# Designing a minibinder for a bacterial methylated-DNA-protein-cysteine methyltransferase-like protein

Target sequence: MDEFEAIYALVRTIPAGCVLSYGEVGDRVGARPRTVGRAMAHSAEEDQVPWHRVVGSDGTLRVARHSPVLAAEQRRRLEKEGIVFDSRGRVPISFFW

Starting binder sequence: SSEEEDEKEDREFLEEVGKKLNPEERKLFLKIVEDEKKEIELLIAAGASERKIEEQYAFLMFIAERVIAFEIALKKRKKQ

Backbone model:
């Protein structure tokens, strides 16, 4: 199976209300975190990969460094799915699948 | 080495994303990529774990298309 395809398939299995880190996705498919990042960036919209469920291992929404608006959209999607952010704006470990 | 293979793959990926951009978009793309590369250099100098450095590379690759495409679209909507 193509490495990118394996990553997409795994990410699609993350339940709503759960997240994984880039490294955790990689661990489960046998890919390095940087390969996960490339795959997530390369995914087409028609693939409908739930990229918003992949976060930093410390629970941060890493997109906030460069796009506060995209970070707000990611947070909104996660909250709609049942995630409750802590006071520092991080996804608590209890939501990691 | 696998480190040299990684650098080649990263460079090729970023080049492919960047060549699809017009000059204004490419300028924003390169600034963001350089900012993230500087963060990686700081992590390395600080002795951060290999795992943490790899996750920062994962984010760098992620911004190459998805974040930058989103920000470019926002800037176009804010132009007159």
């Amino acid at each position: 199976m193509d490495e990118f395809e394996a990553i997409y398939a795994l990410v699609r299995t993350i339940p709503a209300g759960c997240v994984l880190s880039y490294g955790e996705v990689g661990d489960r498919v046998g890919a390095r975190p940087r390969t996960v990042g490339r795959a997530m960036a390369h995914s087409a919209e028609e693939d409908q990969v739930p990229w918003h469920r992949v976060v930093g291992s410390d629970g941060t929404l890493r997109v906030a460094r460069h796009s506060p608006v995209l970070a707000a959209e990611q947070r909104r999607r996660l909250e709609k799915e049942g995630i409750v952010f802590d006071s520092r704006g991080r996804v608590p470990i209890s939501f990691f699948w | 080495s696998s480190e040299e293979e990684d650098e080649k793959e990263d460079r090729e990926f970023l080049e492919e994303v960047g060549k699809k951009l017009n000059p204004e978009e490419r300028k924003l793309f390169l600034k963001i990529v350089e900012d993230e590369k500087k963060e990686i250099e700081l992590l390395i100098a600080a002795g951060a774990s290999e795992r943490k450095i790899e996750e920062q590379y994962a984010f760098l690759m992620f911004i190459a298309e998805r974040v930058i495409a989103f920000e470019i679209a926002l800037k176009k909507r804010k132009k007159q």

All structures and binding effects here are a model's predictions, plausible guesses rather than measurements.

## F59->K/F62->A

Is the F59->K/F62->A variant predicted to be the better binder? No, it is predicted to be far worse than the start, which remains the working design.

In binder helix 3, F62 lies against the target's G37, M40, A41, W51 and V63, whereas alanine reaches only Y22 and G37. K59 brings a positive charge close to the target's R62. Lost hydrophobic packing and charge repulsion could both contribute.

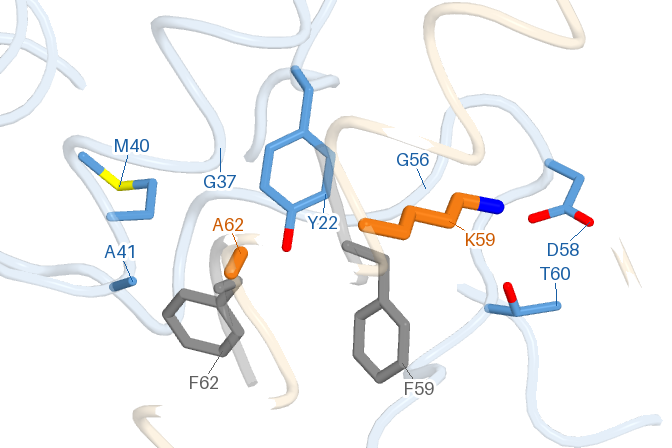
F59->K/F62->A near target Y22, G37, M40 and A41, with old side chains gray, new ones orange and target residues blue. In every panel, a dashed line is a polar contact in that particular model; the description keeps to bonds found in a majority of the models.

## E36->L

Say we engineer E36->L into the binder: gain, loss or no real change? A predicted loss.

E36, in helix 2, forms a salt bridge with the target's R65 and a hydrogen bond with its H66. Leucine still touches H66 but can form neither bond, which probably explains the decline. Glutamate stays.

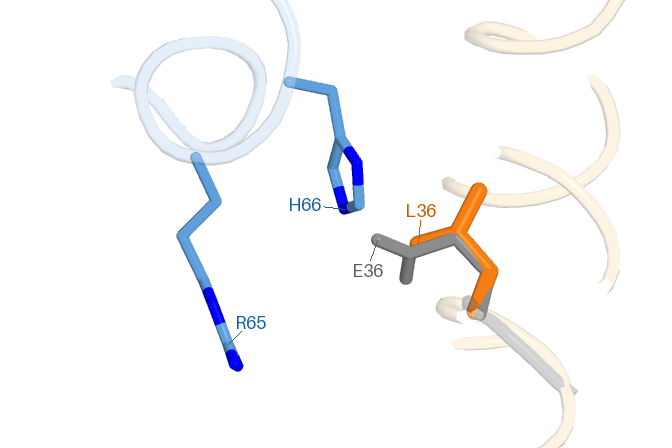
E36->L beside target R65 and H66.

## E71->L

Should I expect E71->L to boost binding? No, expect a decline.

Late in helix 3, E71 hydrogen-bonds to the target's loop residue S67. Leucine finds no lasting partner, and nearby binder residues lose touch with target V63 and V69. A polar side chain seems to suit this edge better, and E71 stays.

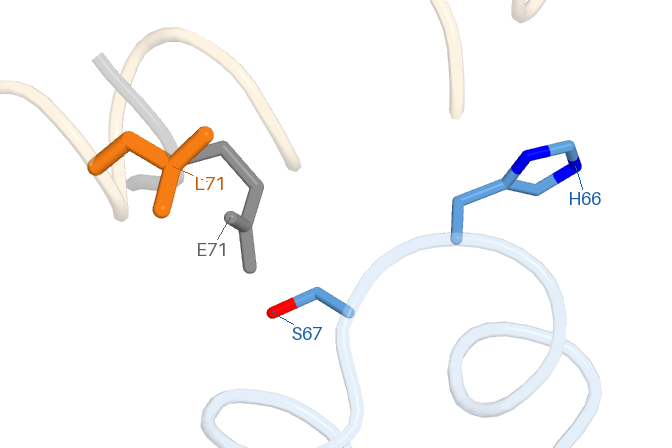
E71->L beside target H66 and S67.

## E54->K

Would you expect E54->K to destabilise the complex? Yes, the complex is predicted to be less stable.

E54, early in helix 3, forms salt bridges with the target's R32 and R34 and rests against P33. Lysine only grazes P33 and R34. A positive charge is presumably a poor match for these arginines, and the edit is dropped.

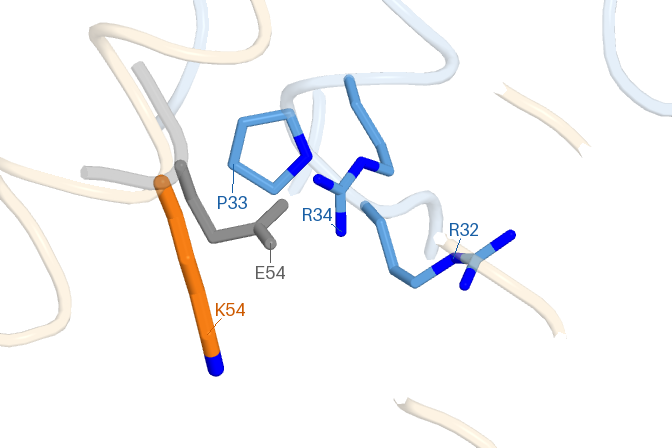
E54->K beside target R32, P33 and R34.

## F59->Q

If I introduce F59->Q, what happens to binding? It is predicted to increase, and this becomes the working design.

Glutamine keeps phenylalanine's contact with the target's R62 and adds Y22, while binder E55 gains a hydrogen bond to the target's G23 backbone. Some contacts fade, including binder Q56's bond to R62. The earlier lysine also reached Y22, but glutamine may suit the site by being polar without repelling R62.

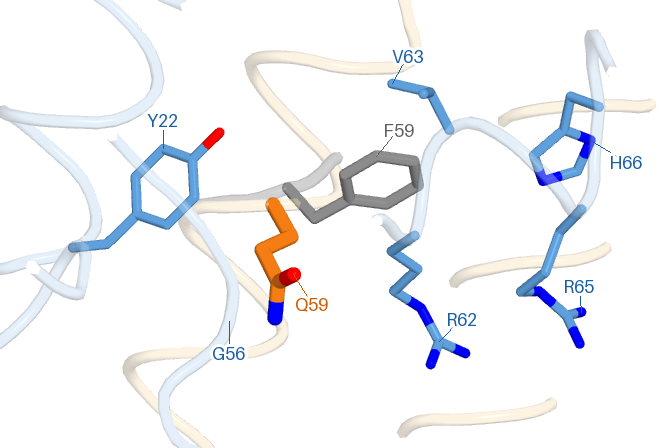
F59->Q near target Y22, R62 and V63.

## R66->A

Is the R66->A variant predicted to be the better binder? No, it is predicted to be comparable, so the working design keeps arginine.

In helix 3, R66 hydrogen-bonds to the target's M40 backbone and S43, and leans on W51. Alanine gives all this up and merely brushes target L70. These bonds apparently add little net benefit.

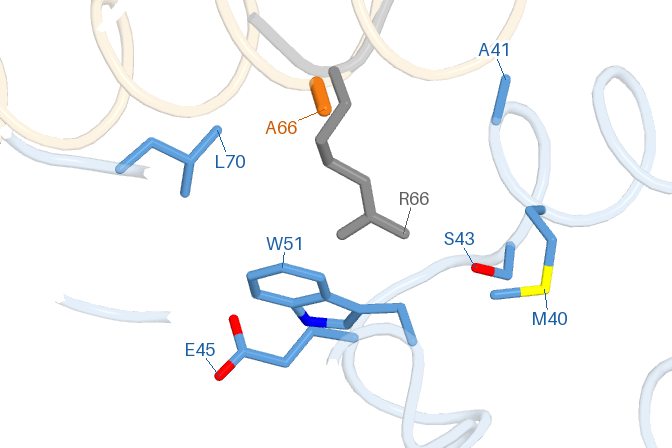
R66->A near target M40, S43, W51 and L70.

## R66->G

Say we engineer R66->G instead: gain, loss or no real change? A predicted loss, and the edit is set aside.

Glycine gives up the same interactions as alanine and likewise just skims target L70, so the contacts do not explain the difference. A likely reason is that alanine supports a helix, while flexible glycine tends to loosen it.

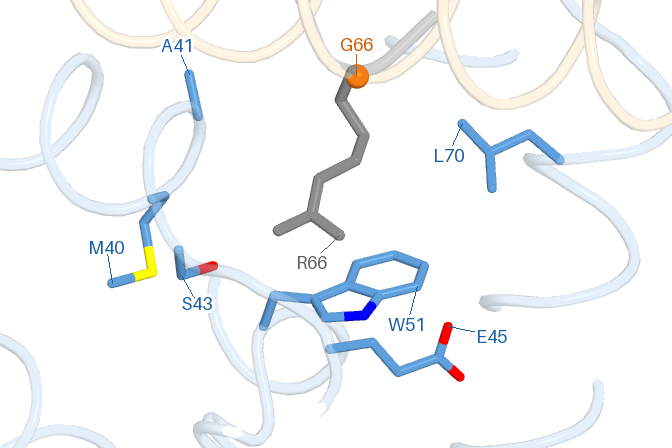
R66->G near target M40, S43, W51 and L70.

## E39->L/F62->M

Should I expect E39->L/F62->M to boost binding? No, expect a decline.

In helix 2, L39 loses glutamate's salt bridge with the target's R65. M62 retains target Y22, M40 and W51 but lacks the ring's contacts with A41 and V63. Either the missing charge or the slimmer side chain could be responsible, and neither edit is kept.

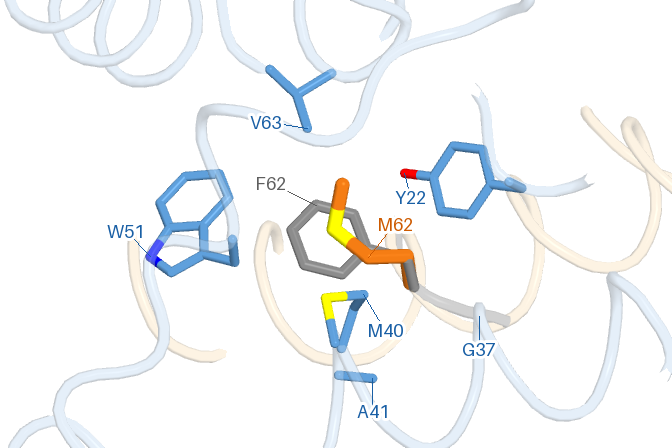
F62->M among target Y22, M40, A41, W51 and V63.

## D6->Q/A58->G

Would you expect D6->Q/A58->G to destabilise the complex? No, the complex is predicted to be more stable, and both edits join the working design.

In helix 1, Q6 trades aspartate's salt bridges with the target's R32 and R34 for simple contact, and gains a hydrogen bond to R38. In helix 3, A58 rests against target Y22 and P33, while glycine touches that surface only lightly. Removing the methyl group may let the helix settle closer, though neither edit can be credited alone.

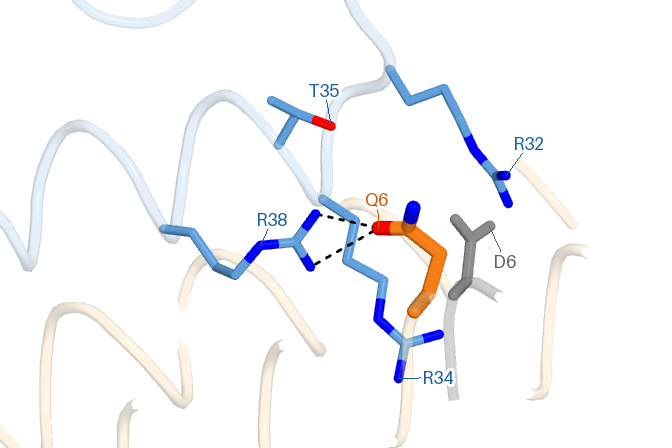
D6->Q near target R32, R34 and R38.

## E9->L/E54->D

If I introduce E9->L/E54->D, what happens to binding? It is predicted to increase, and both edits are carried forward.

In helix 1, L9 still lies against the target's R38 but gives up the salt bridge. D54 keeps the salt bridge with target R32 and adds hydrogen bonds to the R34 backbone. The shorter acid may fit the start of this target helix more snugly, although L9 could also contribute.

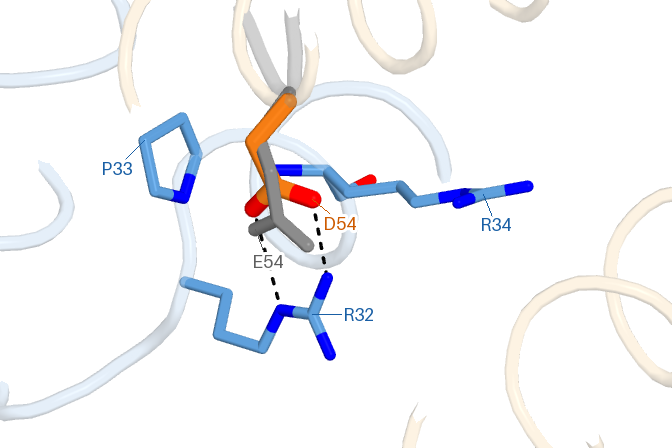
E54->D beside target R32, P33 and R34.

## D10->Q/Y57->W

Is the D10->Q/Y57->W variant predicted to be the better binder? No, it is predicted to be comparable, and the working design is unchanged.

In helix 1, Q10 replaces salt bridges to the target's R34 and R38 with a hydrogen bond to R34. In helix 3, tryptophan lies against R34 as tyrosine does. A neutral polar residue may suffice at position 10, unless the larger ring is compensating.

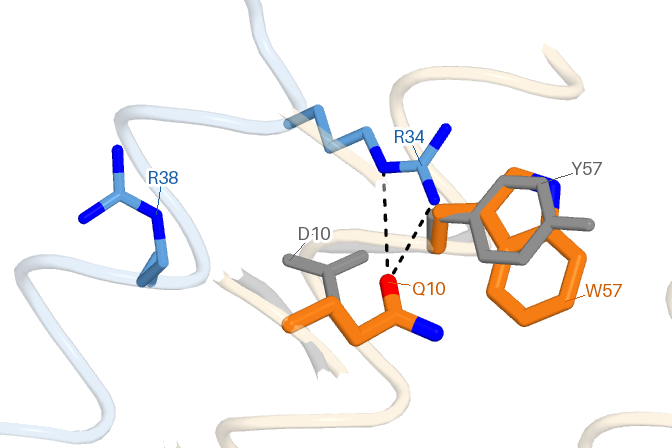
D10->Q/Y57->W beside target R34 and R38.

## D10->V/E55->I

Say we engineer D10->V/E55->I into the binder: gain, loss or no real change? A large predicted loss, so both edits are discarded.

V10 loses aspartate's salt bridges and makes no persistent target contact. In helix 3, I55 still touches target G23 and P33 but cannot reproduce glutamate's hydrogen bonds to the G23 backbone and S57. Binder E3 and Q6 also lose their bonds to target arginines, suggesting that helix 1 shifts.

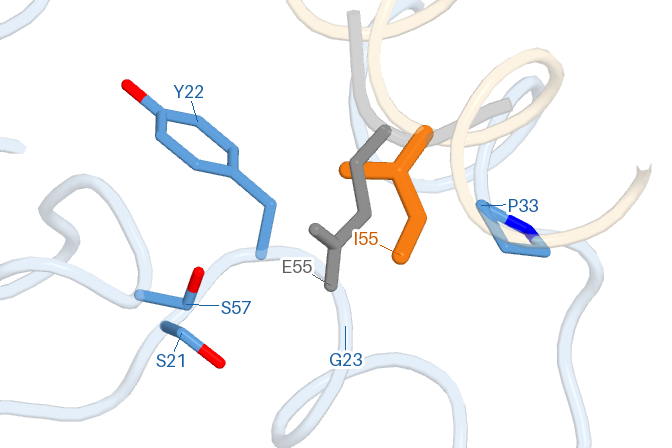
E55->I near target G23, P33 and S57.

## D10->V/R66->G

Should I expect D10->V/R66->G to boost binding? No, expect a steep decline, and neither edit is kept.

V10 again lacks a partner, binder E3 and Q6 lose the same bonds, and G66 drops the hydrogen bond to the target's M40 backbone. Glycine alone caused a smaller predicted loss in an earlier background, which suggests that valine adds to the damage.

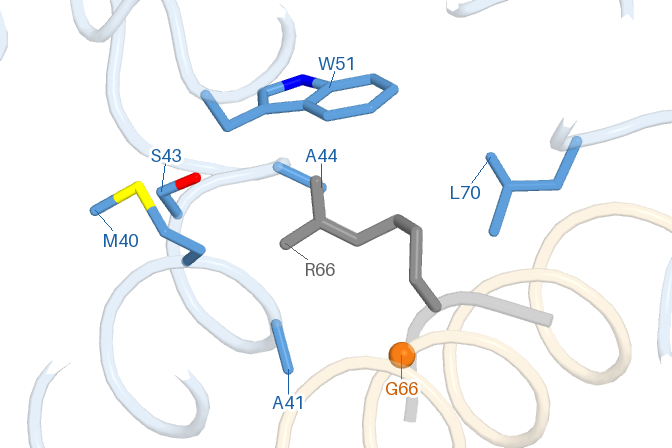
R66->G near target M40, A41 and L70.

## L9->F/G58->H

Would you expect L9->F/G58->H to destabilise the complex? Yes, it is predicted to be far less stable, and the working design stands.

Before the edits, L9 rests on the target's R38, and G58 sits just off P33, R34, G37 and R38. Afterwards the binder cannot be placed reliably, so no new contacts can be read. Histidine may crowd a space that accepts alanine or glycine, but F9 could share the blame.

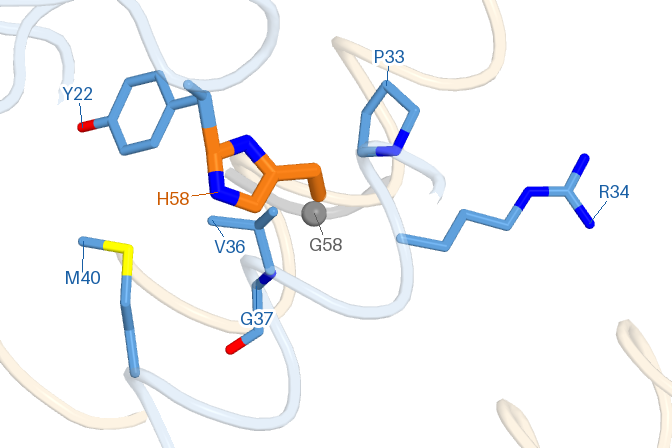
G58->H near target Y22, P33, R34 and G37.

## Y57->Q

If I introduce Y57->Q, what happens to binding? It is predicted to stay put, so tyrosine remains.

Glutamine preserves the contact with the target's R34 and adds a hydrogen bond to it, perhaps offsetting the lost ring. Taken with the tryptophan variant, this suggests a tolerant position.

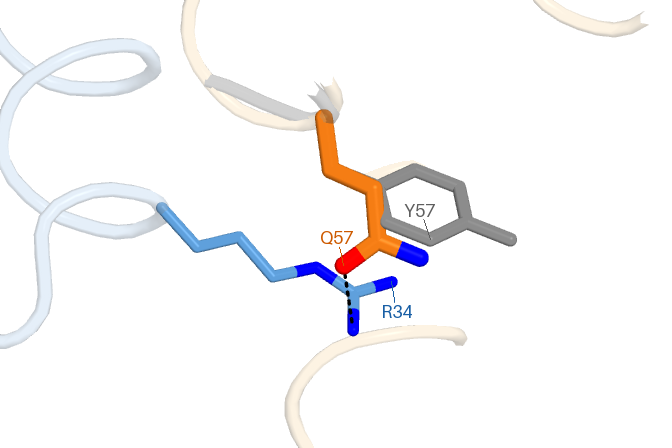
Y57->Q beside target R34.

## S2->P/D54->I

Is the S2->P/D54->I variant predicted to be the better binder? No, it is predicted to be far worse, and both edits are dropped.

At the start of helix 1, proline loses serine's faint contact with the target's R32. I54 retains only target P33, losing the R32 salt bridge and the R34 backbone bonds. Binder E3 and Q6 lose their bonds to the arginines too. As with lysine, removing the acid at 54 is a plausible cause, though proline may contribute.

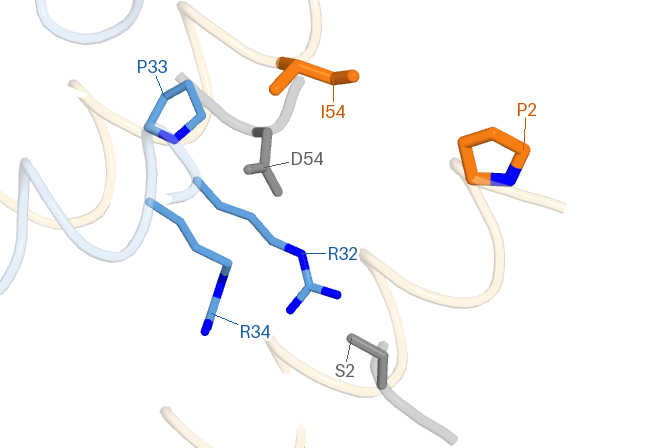
S2->P/D54->I near target R32, P33 and R34.

## The resulting design

The best design carries D6->Q/E9->L/E54->D/A58->G/F59->Q. It is predicted to bind far better than the start, with a confidently modelled interface.

Final binder sequence: SSEEEQEKLDREFLEEVGKKLNPEERKLFLKIVEDEKKEIELLIAAGASERKIDEQYGQLMFIAERVIAFEIALKKRKKQ

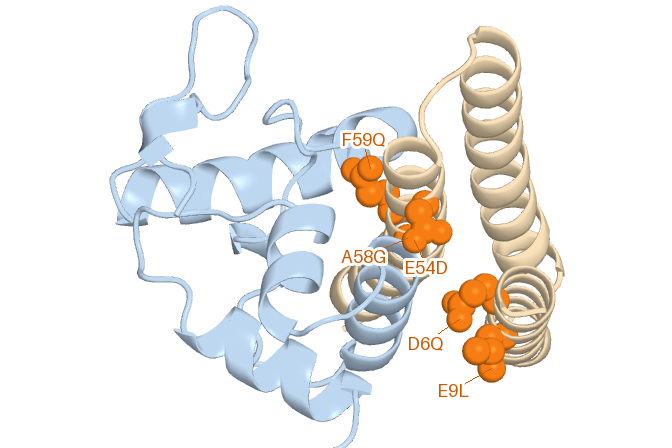
The final complex, with the target pale blue, the binder pale orange and side chains that differ from the start as orange spheres.

## What this target wants from a binder

The predictions favor acidic and polar partners for the target's arginines. Against R32, R34 and R38, the best design uses binder E3, Q6, D10 and D54, with L9 resting on R38. An acid at 54 and a polar residue at 10 look more important than the charges at 6 and 9. Against target R65 and H66, the predictions favor glutamate at binder 36 and probably 39. Binder R51 and E55 hold the target's G23 backbone, with R51 also pairing with target D27.

In helix 3, they favor phenylalanine at 62 against target M40 and W51, a very small residue at 58 and neutral glutamine at 59. Position 57 appears flexible, and 66 accepts arginine or alanine.

They disfavor positive charge at 54 and possibly 59, bulk at 58, a smaller side chain at 62, glycine at 66, and hydrophobic replacements at 10, 36, 39, 54, 55 and 71. The evidence is clearest for the edits made alone: E36->L, E54->K, R66->G and E71->L.